This site on an ABC transporter ATP-binding protein from Bacillaceae poses a mixed chemical problem. Its strands and helices present aromatic and aliphatic side chains among polar groups, so a binder has to cover nonpolar surface while replacing the hydrogen bonds to any water it displaces. All structures here, like all gains, losses and neutral effects, are computational estimates rather than measurements.

Target sequence: MEVAANQTDCICVVFVFQKTEQTEEVHLNSAQLTALLNAKQVWIERFSSKLKIESTVWSYGNNKVSFQIYLK

Starting binder sequence: MSEEVREMARAMISTFSKLLAEVSNKEEARRLLEELEREFERLLREGASPEEVQRVANRFADRLVELIRKDSS

Predicted complex (target, then binder):
């Protein structure tokens, strides 16, 4: 099944919620991550609000690269 | 240690390439990728630590985000 199994194109993205010091890991393809970076803000459903991208950090751990996005 | 840093560099270049494929200005994207590859080769040759590689990668990540945003304007 190729539609939902596009895992090899996915980038590990970790949202870091600075206010609560919580994190959430999601997997986005390159187009989704590009759109996110271009928007500069992320709507987070459980907070019912838009959070601003403050910074981005590449990190390597557990043999994978993650793109950490700090939200405030 | 040296193998860990090499795998780290390879993984970061791969991720970078995926994002640069979304940029319409292919010449700028290619130049940025070539610079990243050149810098990582230098770092590996010099025996750089994983922390140094991450610092350099983050400089390139900033440039990548800038290029993505410029491309959409």
């Amino acid at each position: 099944m190729e539609v939902a199994a596009n895992q090899t194109d996915c980038i590990c993205v970790v949202f870091v919620f600075q206010k609560t010091e919580q994190t959430e890991e999601v997997h986005l393809n390159s187009a989704q991550l590009t759109a996110l970076l271009n928007a500069k803000q992320v709507w987070i459903e459980r907070f019912s609000s838009k959070l601003k991208i403050e910074s981005t950090v590449w990190s390597y751990g557990n043999n994978k690269v993650s793109f950490q996005i700090y939200l405030k | 240690m040296s193998e860990e840093v090499r795998e780290m560099a390879r993984a970061m270049i791969s991720t970078f390439s995926k994002l640069l494929a979304e940029v319409s200005n292919k010449e700028e994207a290619r130049r940025l990728l070539e610079e990243l590859e050149r810098e990582f080769e230098r770092l590996l040759r010099e025996g750089a630590s994983p922390e140094e590689v991450q610092r350099v990668a983050n400089r390139f990540a900033d440039r990548l985000v800038e290029l993505i945003r410029k491309d959409s304007s």

The 73-residue minibinder meets the target with helices 1 and 3. Initially, binder M12, F16 and A61 surround target W58, while binder L19 lies against target I11, S30 and L33. Every substitution is in the binder, and each trial is made on and compared with the parent sequence, the best design up to that point.

Trial 1 combines T15->S, K18->L, E22->D and N58->S, and is predicted to impair binding. In the parent sequence, T15 touches target I11, while K18, E22 and N58 hydrogen-bond to target T8, S30 and W58, respectively. Shorter or nonpolar replacements may forfeit these contacts, but the variant cannot be placed reliably, and it is dropped.

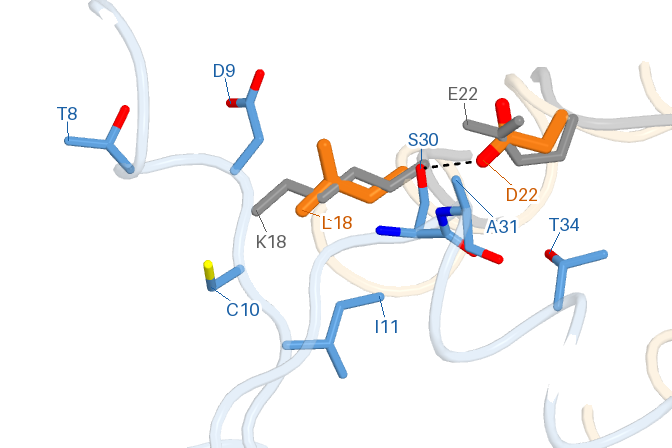
K18->L and E22->D near target T8, D9 and S30, with old side chains in gray, new ones in orange and target residues in blue. Throughout, dashed lines are the polar contacts of just the one model drawn; the description keeps to bonds found in a majority of the models.

Trial 2 introduces A11->Q, T15->Q, K18->L and A61->H, which together are predicted to improve binding. On helix 3, A61 touched only target W58. Histidine spreads across target T56, V57, W58 and F67 and hydrogen-bonds to the first two, so a flat ring with polar nitrogens seems to suit this mixed surface. On helix 1, Q11 hydrogen-bonds to the backbone of target N63 and V65, Q15 stays against target I11, and L18 trades lysine's bond to target T8 for contact with target D9 and a backbone hydrogen bond to target S30. No substitution can be credited alone, and all four enter the parent sequence.

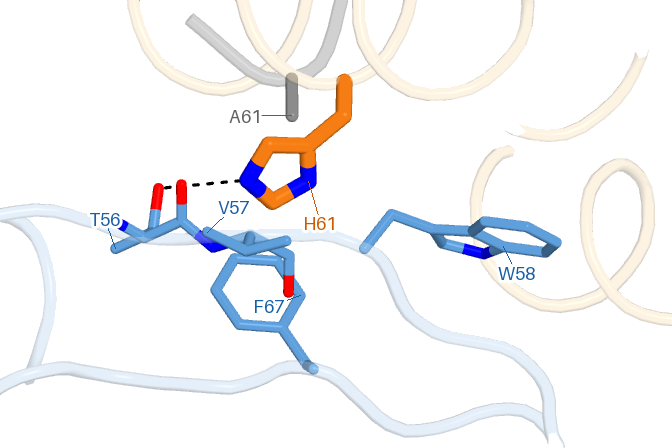
A61->H beside target T56, V57, W58 and F67.

In trial 3, Q15->T, L18->K, S24->K and H61->A are predicted to impair binding. Binder position 61 retreats to touching only target W58, and position 18 loses its bond to target S30. T15 still reaches target I11, and loop position 24 has no lasting contact either way. The losses at 61 and 18 are the likeliest causes, and the parent sequence stands.

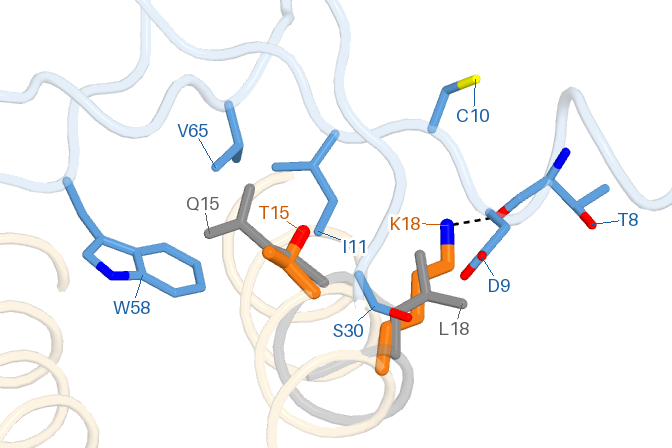
L18->K and Q15->T near target D9, I11 and S30.

Trial 4 makes E22->S, Q54->F, A57->V and H61->R, a set predicted to impair binding severely. No reliable complex emerges, and the set is discarded. Binder positions 54, 57 and 61 all adjoin target W58 in the parent sequence, so enlarging them together may crowd the tryptophan. Phenylalanine also lacks the amide with which Q54 can bond to the target backbone.

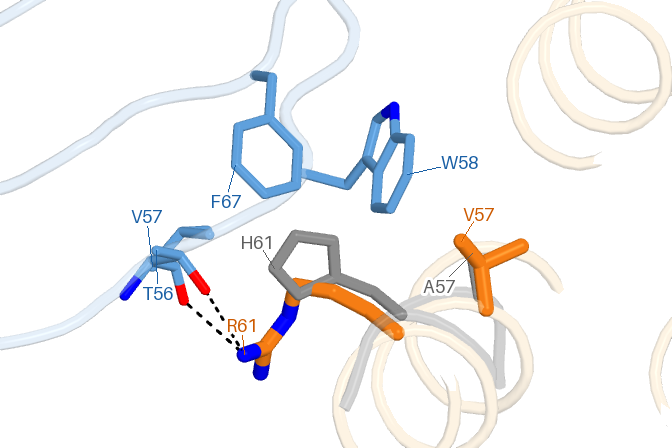
H61->R and A57->V with target T56, V57, W58 and F67.

Trial 5 tests M8->A alone, which is predicted to impair binding. The methionine on helix 1 spans target W58 and Y60, whereas alanine reaches only Y60. Binder E4 and N58 also lose contact with these rings. A long, flexible side chain probably covers this aromatic patch better, and M8 stays.

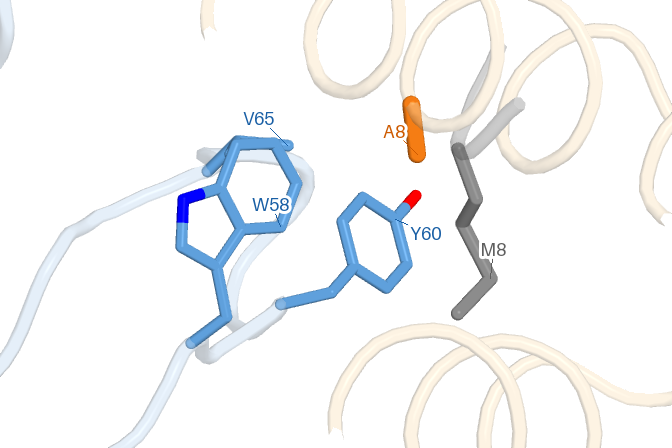
M8->A near target W58, Y60 and V65.

Trial 6, with E4->F, E22->K and Q54->Y, is predicted to impair binding greatly. The binder sits differently: position 4 moves from target Y60 to target L33, L37 and F67, Y54 lies on target I11, W58 and V65, and K22 leaves the helix around target S30. The new aromatics may encourage a poorer arrangement, and none of the three substitutions is kept.

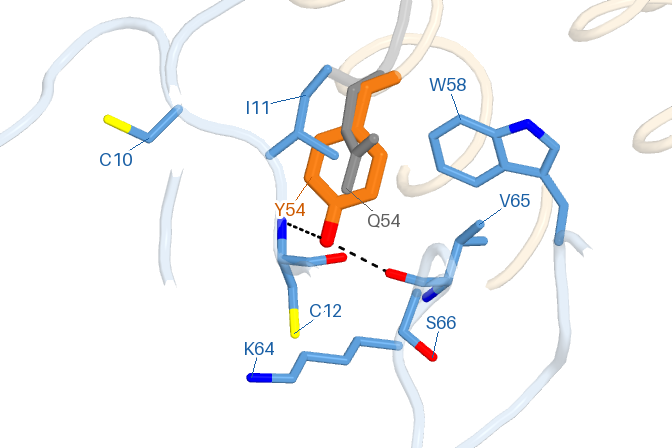
Q54->Y near target I11, C12, W58 and V65, with the old binder laid onto the new pose.

Trial 7 brings F16->M, L19->I and E22->V to helix 1 and is predicted to improve binding. Flexible M16 reaches target W58, which F16 no longer touched steadily. I19 retains target I11, L33 and F67, while V22 rests on target S30 without glutamate's hydrogen bond. Nearby, binder M12 gains target S59 and V65, and Q15 hydrogen-bonds to target W58. A closer nonpolar fit plausibly outweighs the lost bond, and all three substitutions are carried forward.

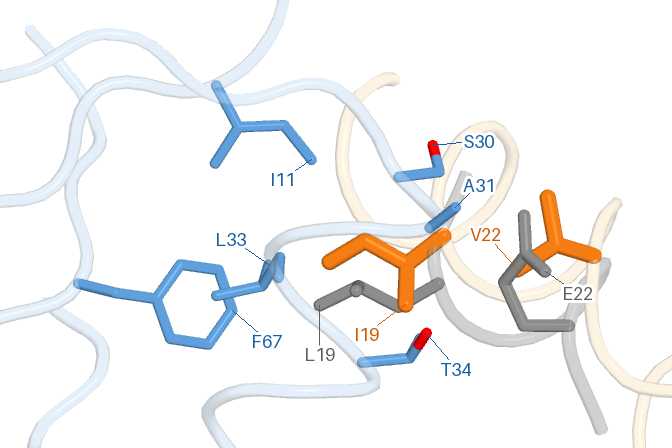
L19->I and E22->V among target I11, S30, L33 and F67.

In trial 8, V23->I is predicted to improve binding. Neither side chain at this loop position makes lasting contact with the target. Elsewhere, binder I68 gains target N38 and H61 loses its bond to the backbone of target T56. The contacts do not explain the gain, but I23 joins the parent sequence.

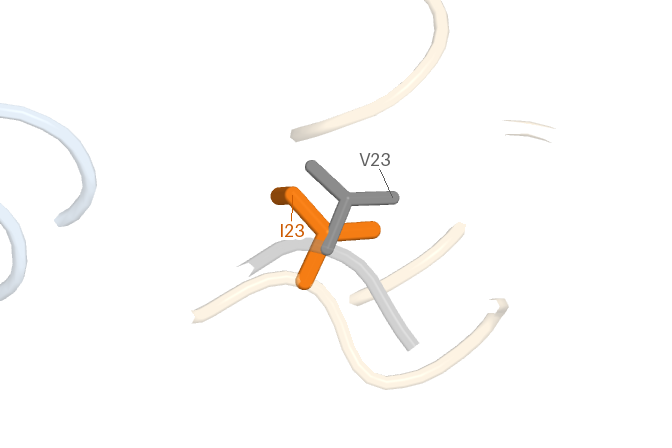
V23->I, with no target residue close enough to be drawn.

Trial 9, E7->D, is predicted to leave binding about the same. Glutamate on helix 1 only grazes target Y60, whereas aspartate hydrogen-bonds to it, and binder Q15 adds a bond to the backbone of target V65. These bonds may merely repay the cost of shedding water. E7 is retained.

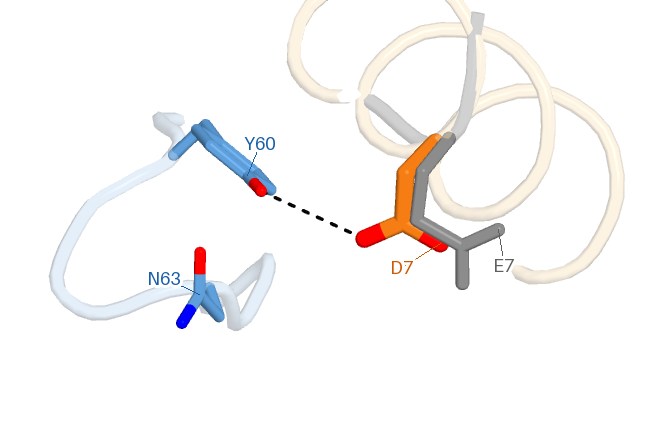
E7->D beside target Y60 and N63.

Trial 10 joins E7->D with V65->S and I68->V, and is predicted to impair binding sharply. The variant has no dependable placement and is set aside. Because E7->D alone is neutral, suspicion falls on helix 3. Valine shortens the side chain that covers target T34, L37 and N38, and serine at binder position 65, which scarcely meets the target, may destabilize the helix.

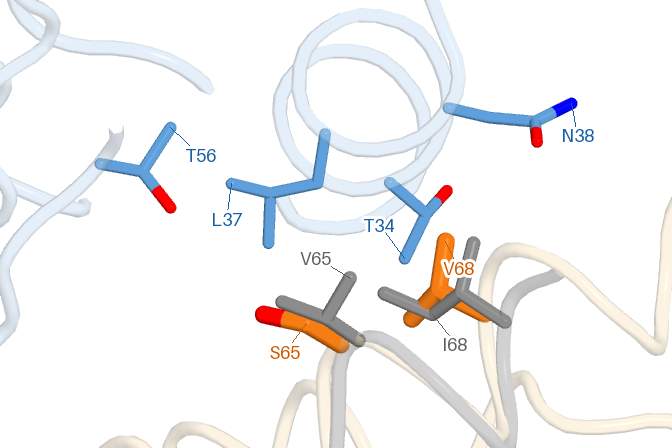
I68->V and V65->S near target T34, L37, N38 and T56, with the variant laid onto the earlier design's pose.

In trial 11, Q11->L, Q15->T and R63->K are predicted to have little net effect on binding. L11 loses the bonds to the backbone of target N63 and V65, T15 keeps only target V65, and binder position 63 remains off the interface. H61 regains its bond to the backbone of target T56, which may compensate, or the glutamines may matter less than their contacts suggest. The parent sequence is unchanged.

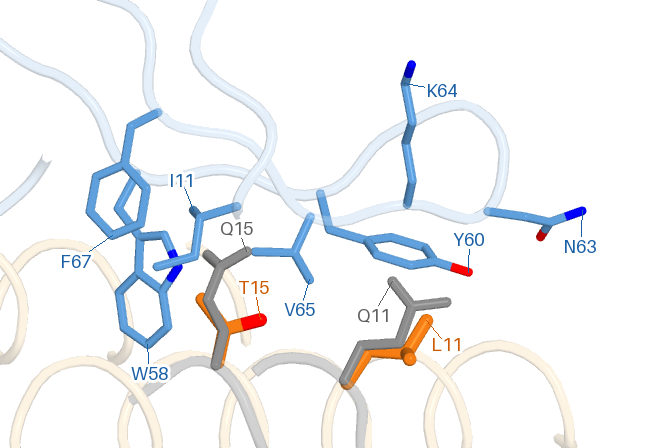
Q15->T and Q11->L near target I11, W58, N63 and V65.

Trial 12 makes the single substitution L18->F, predicted to impair binding severely. Leucine lies against target D9 and has a backbone hydrogen bond to target S30, while the variant yields no trustworthy complex. The rigid ring is probably too bulky for this space, and L18 remains.

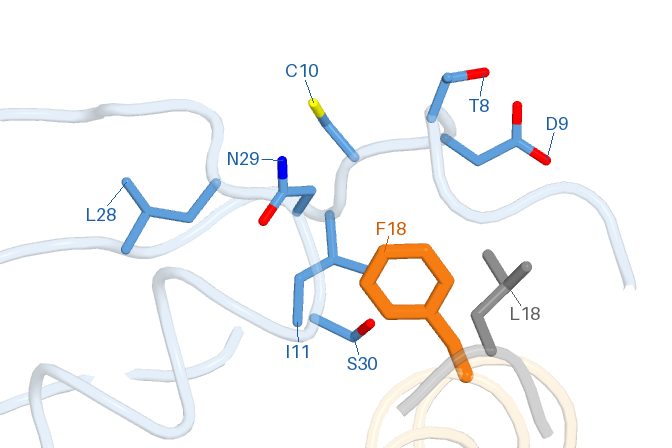
L18->F near target D9, I11 and S30.

Trial 13 combines L18->Q, Q54->S and S72->A, which are predicted to impair binding greatly. Q18 keeps the backbone bond to target S30 but leaves target D9. S54 no longer bonds to the backbone of target W58 and Y60, and A72 lacks the hydroxyl to bond to target N38. New contacts from binder M8 and N58 to target W58 apparently cannot offset these scattered losses, and the set is dropped.

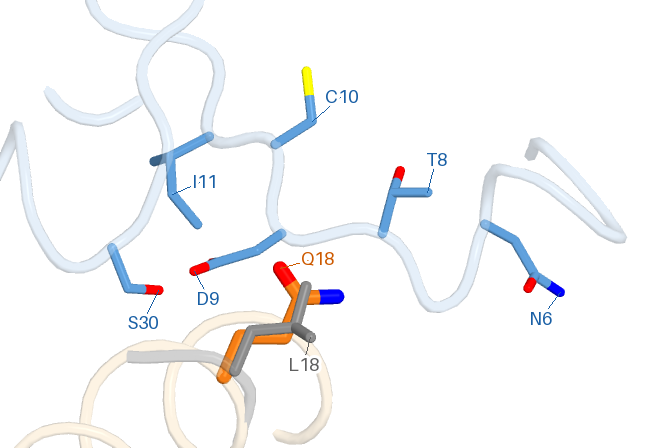
L18->Q beside target T8, D9 and S30.

In trial 14, N58->M, H61->Y and L64->F are predicted to impair binding by a wide margin. H61 and L64 both touch target F67 in the parent sequence, so two larger rings may overfill that space, and tyrosine may not reproduce histidine's bond to target T56. Without a credible bound structure this is tentative. Nothing is kept.

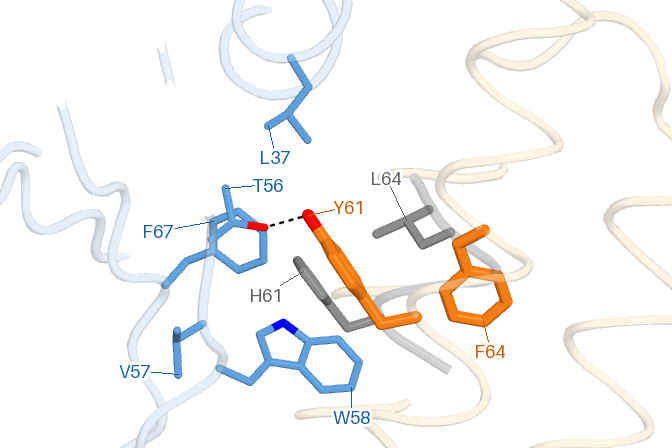
H61->Y and L64->F with target L37, T56, W58 and F67.

Trial 15 introduces Q15->V, L36->F, I68->S and S72->W, and is predicted to impair binding heavily. The variant cannot be positioned with confidence and is discarded. It removes the side chains that hydrogen-bond to target W58 and N38, shrinks the cover over target T34 and L37, and adds bulk to helix 2, any of which could contribute.

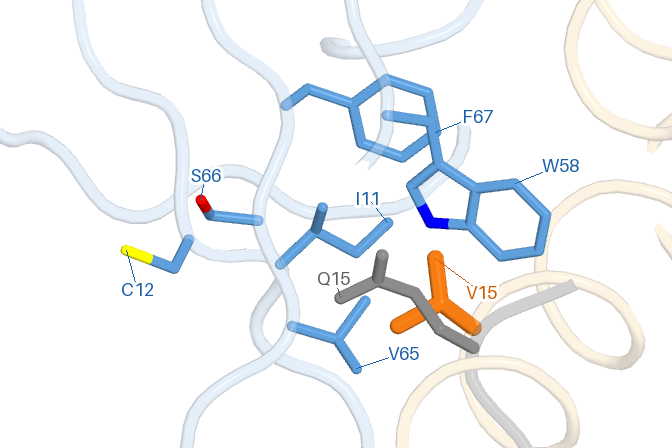
Q15->V near target I11, W58, V65 and F67, with the variant laid onto the earlier design's pose.

Trial 16, comprising M12->I, I19->W, L36->S and N58->E, is predicted to impair binding drastically. Tryptophan may not fit where I19 meets target I11, L33 and F67, and branched isoleucine may not follow methionine across target W58, S59 and V65. No reliable complex is available to check either idea, and the parent sequence stands.

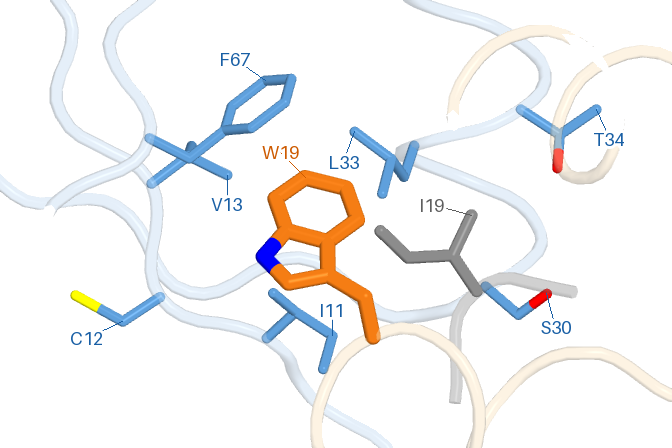
I19->W among target I11, L33 and F67.

In trial 17, A57->G is predicted to impair binding. Alanine's methyl group rests on target W58, which glycine hardly reaches, and binder Q54 loses its bond to that residue's backbone, although binder N58 gains one. Lost packing and a more flexible helix 3 are both plausible causes. A57 is retained.

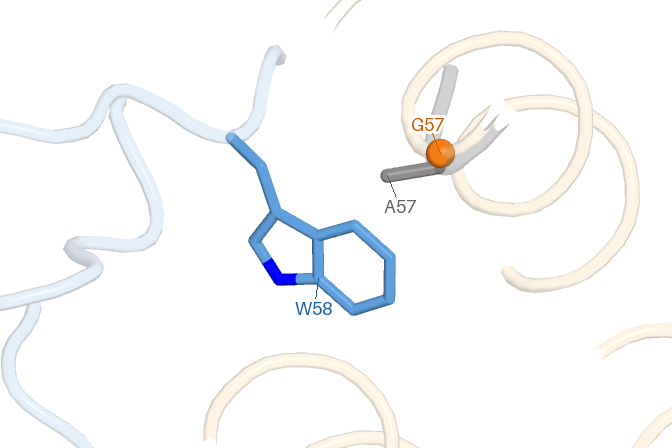
A57->G beside target W58.

The best design overall comes from trial 8 and is predicted to bind far better than the start. It carries A11->Q, T15->Q, F16->M, K18->L, L19->I, E22->V, V23->I and A61->H.

Final binder sequence: MSEEVREMARQMISQMSLILAVISNKEEARRLLEELEREFERLLREGASPEEVQRVANRFHDRLVELIRKDSS

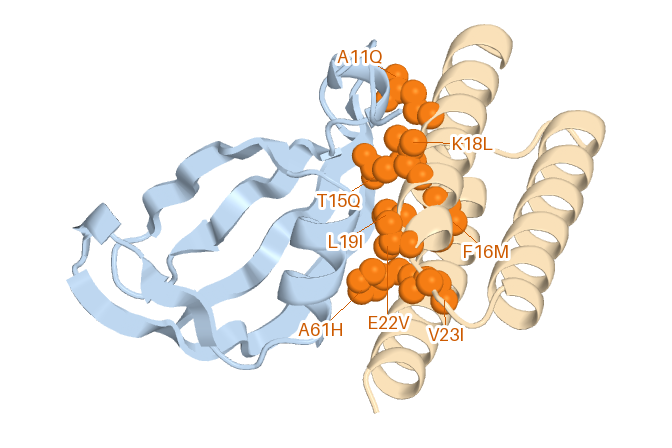
The whole final complex, with the target in pale blue, the binder in pale orange and side chains that differ from the start as orange spheres.

The predictions favor close nonpolar cover of target W58 and Y60, supplied by flexible methionines at binder positions 8, 12 and 16 and a small alanine at 57. They also favor medium aliphatic side chains: L18 against target D9, I19 among target I11, L33 and F67, V22 on target S30, and I68 along target T34, L37 and N38. Isoleucine is preferred at loop position 23 for unclear reasons. Of these preferences, only those at 8, 18, 23 and 57 rest on single substitutions.

The favored polar contacts are binder H61 with target T56, Q54 with the target's strand backbone, and S72 with target N38, while the hydrogen bonds from binder positions 7, 11 and 15 appear dispensable. The predictions argue against phenylalanine at 18 and against trimming 8 or 57. Less directly, they disfavor larger residues at 19, 61 and 64, shorter ones at 68, and replacing the hydrogen-bonding side chains at 54 and 72.